A tryptophan in a loop is the landmark of this site on a SnoaL-like domain-containing protein from Alphaproteobacteria. Alongside it lies a helical stretch rich in hydrophobic and basic side chains, and the binder is an 84-residue minibinder. Every structure here is computed, and every gain, loss or tie is an estimate rather than a measurement.

Target: MHPTIQKFHDYVLADNHDDVPSLMAEDITFQPPTYWATWNGRDAVGAVLGHVGAVFQDFEYRRVMGSDNDWALEFQCKVDGLDCVGVDLITLNEDGLMQHFEVVMRPYKTIGALREAMNARVMKDPAFLKHKSALS

Starting binder: SEEETAAELSRFAGEVPLEDLARQVKEKGESPNDALKPVMSRALKKWKKKRLGSEDAEPSEEVKQIAAAVEFENFFKLEDLVHQ

In silico complex, binder last:
Amino acid sequence: MHPTIQKFHDYVLADNHDDVPSLMAEDITFQPPTYWATWNGRDAVGAVLGHVGAVFQDFEYRRVMGSDNDWALEFQCKVDGLDCVGVDLITLNEDGLMQHFEVVMRPYKTIGALREAMNARVMKDPAFLKHKSALS
Amino acid sequence: SEEETAAELSRFAGEVPLEDLARQVKEKGESPNDALKPVMSRALKKWKKKRLGSEDAEPSEEVKQIAAAVEFENFFKLEDLVHQ
Repeated sequence: MHPTIQKFHDYVLADNHDDVPSLMAEDITFQPPTYWATWNGRDAVGAVLGHVGAVFQDFEYRRVMGSDNDWALEFQCKVDGLDCVGVDLITLNEDGLMQHFEVVMRPYKTIGALREAMNARVMKDPAFLKHKSALS
Repeated sequence: SEEETAAELSRFAGEVPLEDLARQVKEKGESPNDALKPVMSRALKKWKKKRLGSEDAEPSEEVKQIAAAVEFENFFKLEDLVHQ
């Protein structure tokens, strides 16, 4: 397992979202499972992942697959008591930093619950609203 | 109140129906963020004229945060219409 992927895996399981941005390229892109738009930049992506970490319950990794710079981390969790399975798709750059990060999930009902929970948190967090310009 | 401010800004923004903006985005190939910015700017100017007496008035930080939240809500709704 690439050292960056090992650190990301361990930070997520430890609920250590303060250190996750240190694993990112400054111009990282993140594609969430709930809408088409892309988040741009380490600061915005770190803030998004911090809120996601608060929404996901009972988070566990399943399979970790990949080689070189392309990795897939399958996970399971709950959102508002609803089951989900998802995959973190991560591409590393030549410096070993996370350059592209996409999440896909199932089932449809839990994706809807995730979108609602995230919107509620974002709307109540004044510090996060500054990141709206990072969406494209 | 915050709820009243959000409702007024949403009403002014709604003078441009989101379905019309979605059609514009699809036809012109512009980003939803770019399409929404002038709509939100106009809505804020109307709110400032109504509540502060001038469309060039400086709103409070609280009002700026409320306007950003309204824009977020409209962005997600617009993206839904663009992508089904």

The binder works mainly through helix 4. Its E79 and H83 meet that tryptophan, target W36, while F72, F75 and F76 supply hydrophobic bulk and D80 pairs with target R115.

## E71→L and F72→G

Both edits fall in helix 4. Binder E71 forms a salt bridge with target K132, and F72 rests against target W39, M123, F128, L129, K132 and L135. Together, the edits yield a binder predicted to grip the target less firmly than the starting design, which remains the running best.

No reliable pose emerges, so the new contacts are unknown. Losing a large hydrophobic side chain and putting glycine in a helix are plausible costs, but E71→L may share the blame.

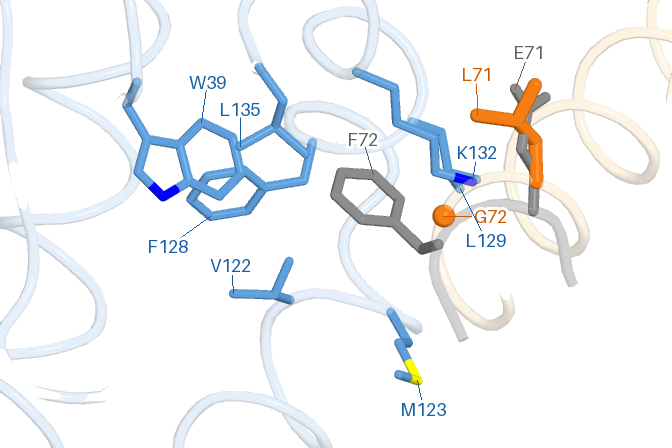
E71→L and F72→G near target W39, M123, L129 and K132, with old side chains gray, new ones orange and target residues blue. The close-ups each come from a single predicted structure, whose polar contacts are dashed; only those that persist from model to model count as bonds in the text.

## E79→D

Binder E79 lies against target W36 and A37 and hydrogen-bonds to their backbone. Taken on its own, E79→D appears to favor binding in the model, and it is carried forward.

Aspartate makes the same contacts. Being one methylene shorter, it may hold its carboxylate against the loop with less flexibility to give up.

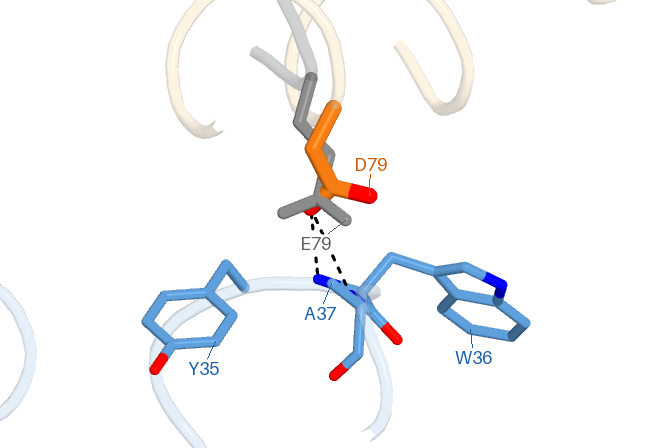
E79→D beside target Y35, W36 and A37.

## A69→K

Binder A69, in helix 4, only grazes target M123 and L129. Predicted affinity with lysine is higher than for the running best, so the edit stays.

K69 lies along both residues and hydrogen-bonds to the M123 backbone. Its extra reach probably helps here, even though binder H83 loses a hydrogen bond to target W36.

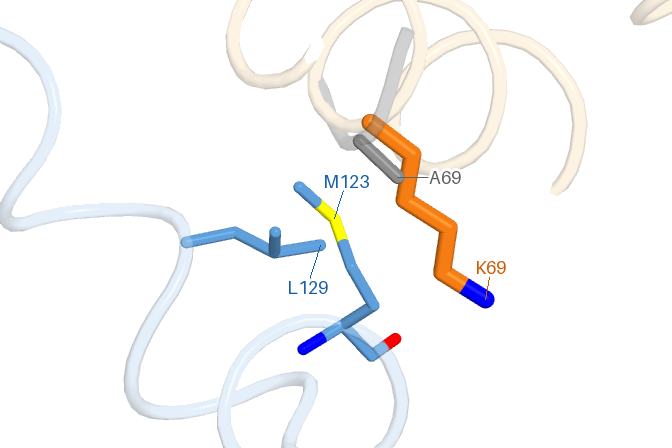
A69→K with target M123 and L129.

## E71→Q

This edit removes the charge from binder E71, the salt-bridge partner of target K132. Computed engagement of the target persists essentially unchanged, and the running best keeps E71.

Glutamine still leans on K132 without the ion pair. The bridge seems to be worth little, as is common where water competes for the charges.

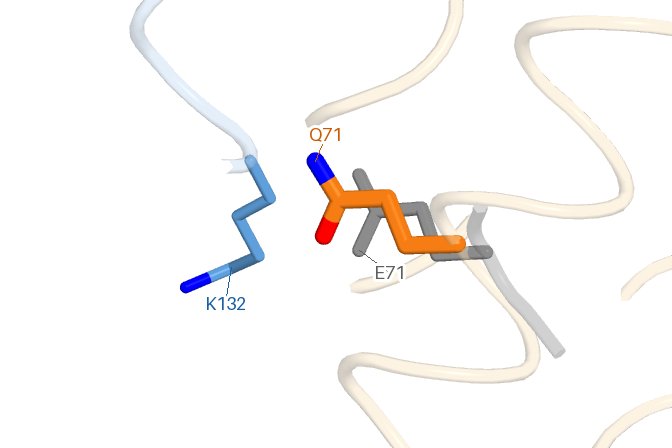
E71→Q next to target K132.

## D79→E

Here binder D79, bonded to the backbone of target W36 and A37, returns to glutamate. This variant is expected to bind worse, and aspartate stays.

The loop contacts survive, while binder F75 picks up target K132 and F72 loses target L135. The longer side chain may nudge the helix, and the result agrees with the earlier comparison of these two acids.

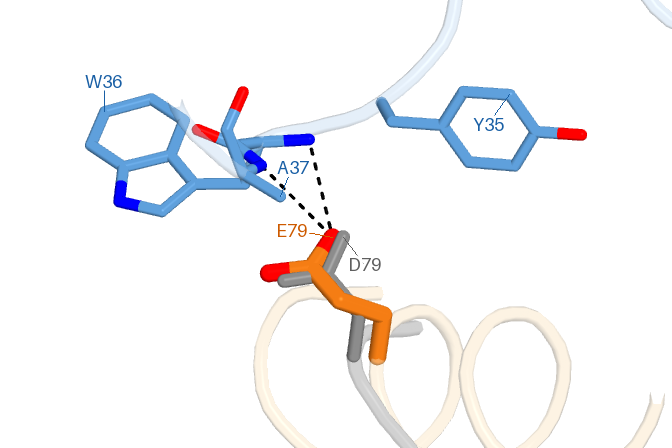
D79→E beside target Y35, W36 and A37.

## F76→Y and D79→A

Binder F76 sits against target Y35 and L135, one helical turn from D79 and its hold on the W36 loop. After both edits, predicted binding deteriorates sharply, and neither is kept.

Y76 touches Y35 and N119 but leaves L135, and A79 merely brushes W36. Losing the backbone hydrogen bonds is a likely cost, though the added hydroxyl cannot be judged separately.

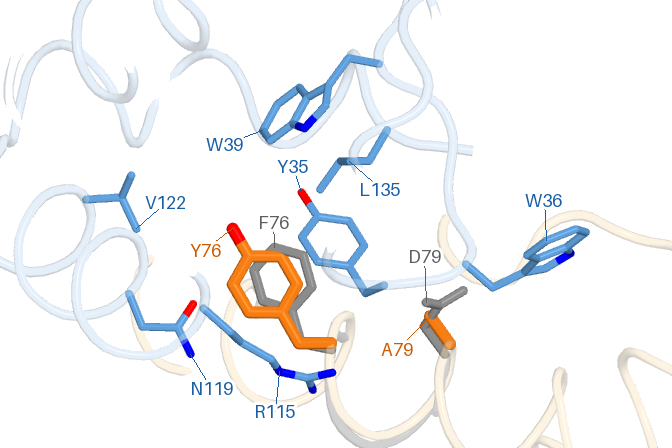
F76→Y and D79→A among target Y35, W36, R115, N119 and L135.

## P32→K

Binder P32, in helix 3, has no lasting contact with the target. Lysine yields a binder predicted to grip more firmly, and it becomes the running best.

K32 only skims target A37 and S136, which hardly explains the gain. Replacing proline could instead change how helix 3 presents the neighboring N33, a partner of the target L135 backbone in the starting design.

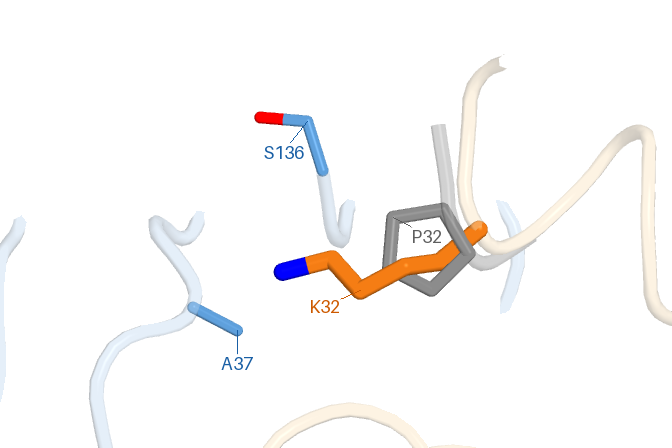
P32→K near target A37 and S136.

## E71→Q alongside K32

Binder E71 still pairs with target K132 in the new running best. On its own, glutamine appears binding-neutral in the calculation and is not adopted.

As before, the side chains stay in touch and only the salt bridge goes.

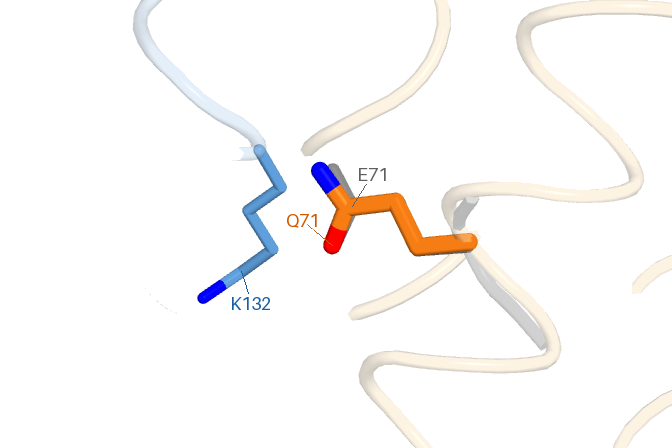
E71→Q and target K132.

## A35→L and F72→L

Binder A35, in helix 3, makes no steady target contact, whereas F72 spans the patch formed by target W39, M123, F128, L129, K132 and L135. Modelled affinity is higher than for the running best, and both edits are carried forward.

L35 also stays clear of the target. L72 keeps only M123 and K132, and binder Q65 shifts from target L129 to P126. A smaller hydrophobe may let helix 4 settle better, or L35 may firm up the binder's fold; this variant cannot tell the two apart.

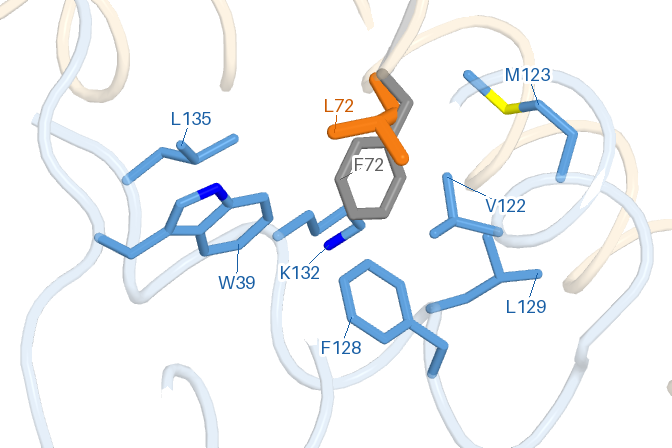
F72→L amid target W39, M123, F128, L129, K132 and L135.

## Q24→R

Binder Q24 sits in helix 2, off the interface. Predicted engagement is about the same with arginine, so glutamine remains.

R24 finds no target partner either, which fits the lack of effect.

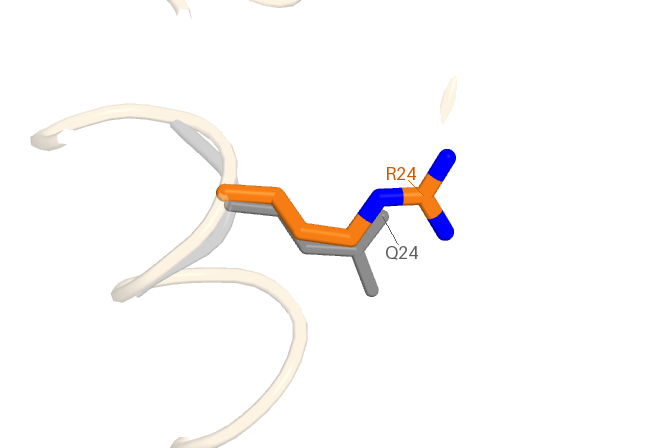
Q24→R, with no target residue close enough to be drawn.

## D79→N

Binder D79, which hydrogen-bonds to the backbone of target W36 and A37, becomes its neutral amide. The variant is expected to bind worse and is set aside.

N79 keeps only the bond to W36 and no longer nestles against the loop. Binder F76 gains target M123 and H83 bonds to the W36 backbone, apparently without making up the loss. A carboxylate offers two acceptor oxygens, so the loop probably suits it better than an amide.

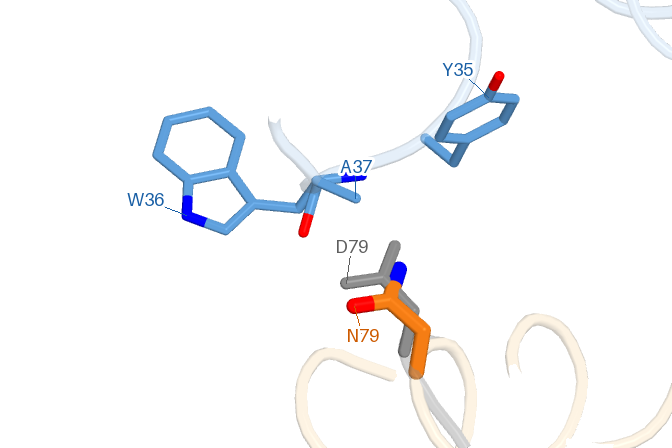
D79→N beside target Y35, W36 and A37.

## Q65→N

Binder Q65, in helix 4, rests on target P126. Computed binding remains comparable after it is shortened to asparagine, and the running best is unchanged.

N65 makes only glancing contact with P126 and L129, and the bridge from binder E71 to target K132 disappears. Neither interaction seems to carry much weight.

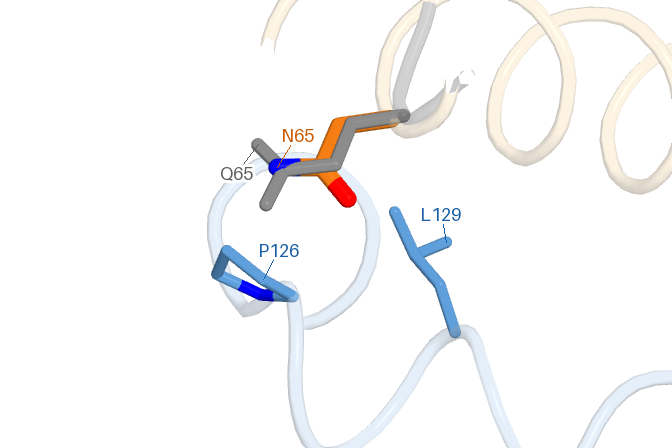
Q65→N near target P126 and L129.

## L72→H

Binder L72 lies against target M123 and K132. Histidine yields a binder predicted to grip far less firmly, so leucine stays.

H72 contacts target V122, M123 and L129, while binder A68 loses target L129 and K132. A polar ring among these hydrophobic side chains probably sheds water without finding a hydrogen-bond partner, and it may also displace the helix.

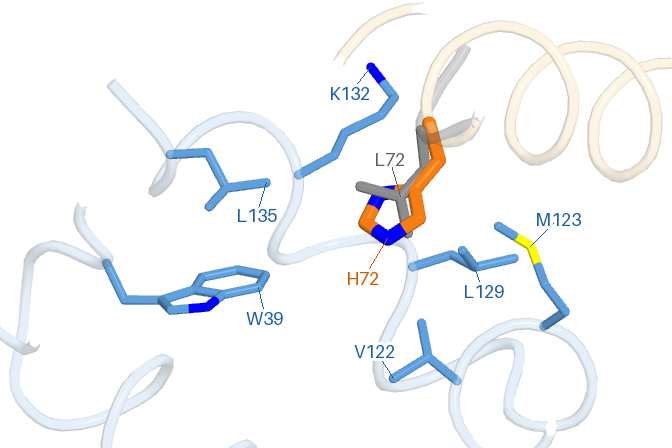
L72→H among target V122, M123, L129 and K132.

## E71→Q alongside L72

Binder E71, salt-bridged to target K132, now has leucine as its neighbor. Taken alone, the edit appears neutral for predicted binding, and E71 is retained.

Q71 again rests on K132, reinforcing the inference that contact here needs no charge.

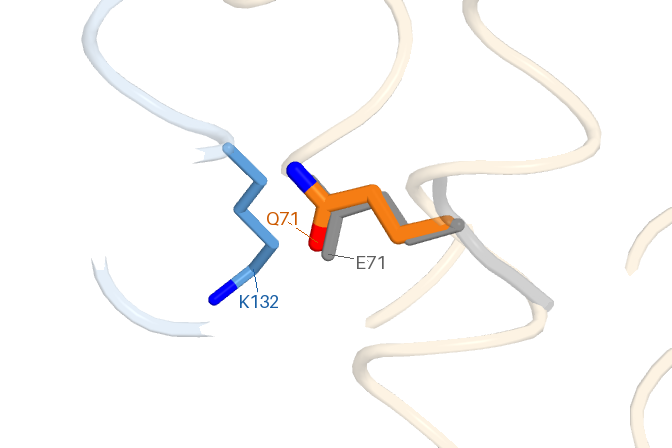
E71→Q beside target K132.

## F76→L

Binder F76 contacts target Y35 and L135. Predicted affinity with leucine is similar to that of the running best, which keeps phenylalanine.

L76 holds only Y35. Binder K69 also loses its hydrogen bond to target M123 and its contact with L129, and L72 loses target K132. The contacts do not explain the tie, but an aromatic ring seems optional here.

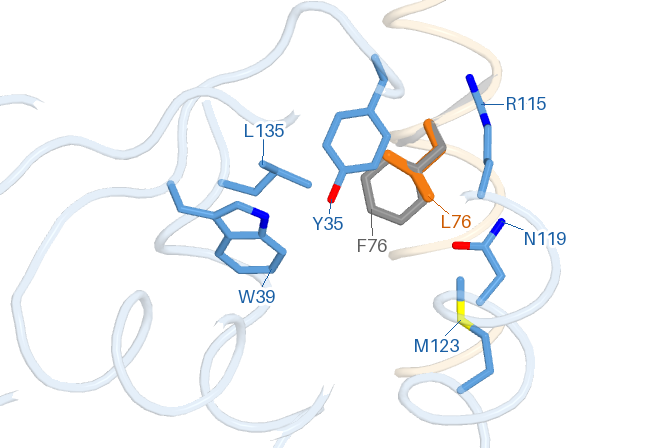
F76→L near target Y35, N119, M123 and L135.

## K64→E, Q65→N, K69→A and E71→Q

All four edits are in helix 4. Binder K64 has no steady target contact, Q65 rests on target P126, K69 lies on target M123 and L129 with a hydrogen bond to the M123 backbone, and E71 pairs with target K132. Modelled engagement intensifies, and all four are kept.

E64 stays off the target, N65 meets P126, A69 packs against M123 and L129, and Q71 keeps touching K132. Binder F76 gains target N119 and M123, suggesting a reseated helix. E64 might also suit this basic stretch from a distance, but no single edit can be credited. Lysine at 69, helpful earlier, is dispensable in this combination.

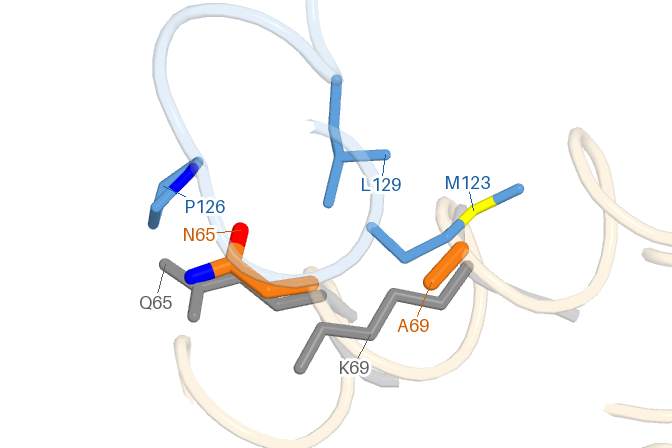
K69→A and Q65→N with target M123, P126 and L129.

## What the target wants

That last variant is the overall best, with a confidently modelled interface and predicted binding far better than at the start. It carries P32→K, A35→L, K64→E, Q65→N, E71→Q, F72→L and E79→D.

Final binder: SEEETAAELSRFAGEVPLEDLARQVKEKGESKNDLLKPVMSRALKKWKKKRLGSEDAEPSEEVENIAAAVQLENFFKLDDLVHQ

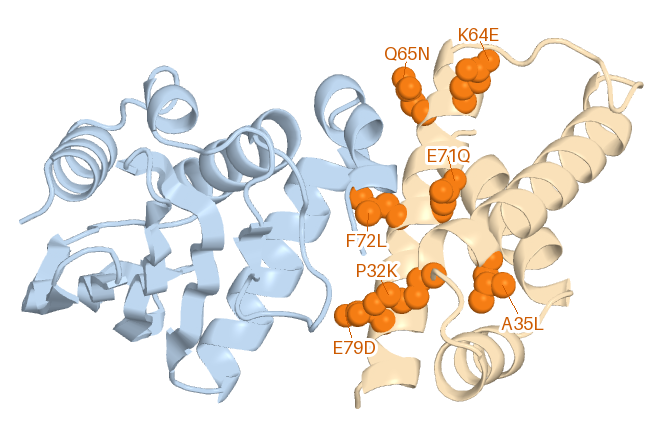
The final complex, target pale blue and binder pale orange, with side chains that differ from the start as orange spheres.

The predictions favor a helix with a short acid at binder position 79, hydrogen-bonded to the backbone of target W36 and A37. Glutamate and asparagine both do worse there. At 72 they favor a hydrophobe against target M123 and K132, with leucine sufficient and histidine to be avoided. Position 76 accepts phenylalanine or leucine against target Y35. The pairs E71→L with F72→G and F76→Y with D79→A are also disfavored.

Binder positions 65 and 71 tolerate modest polar changes, the choice at 69 seems to depend on its neighbors, and lysine is preferred to proline at 32. Binder N33, A68, F75, D80 and H83 complete the modelled interface, including the salt bridge from D80 to target R115, but are never varied, so their importance remains untested.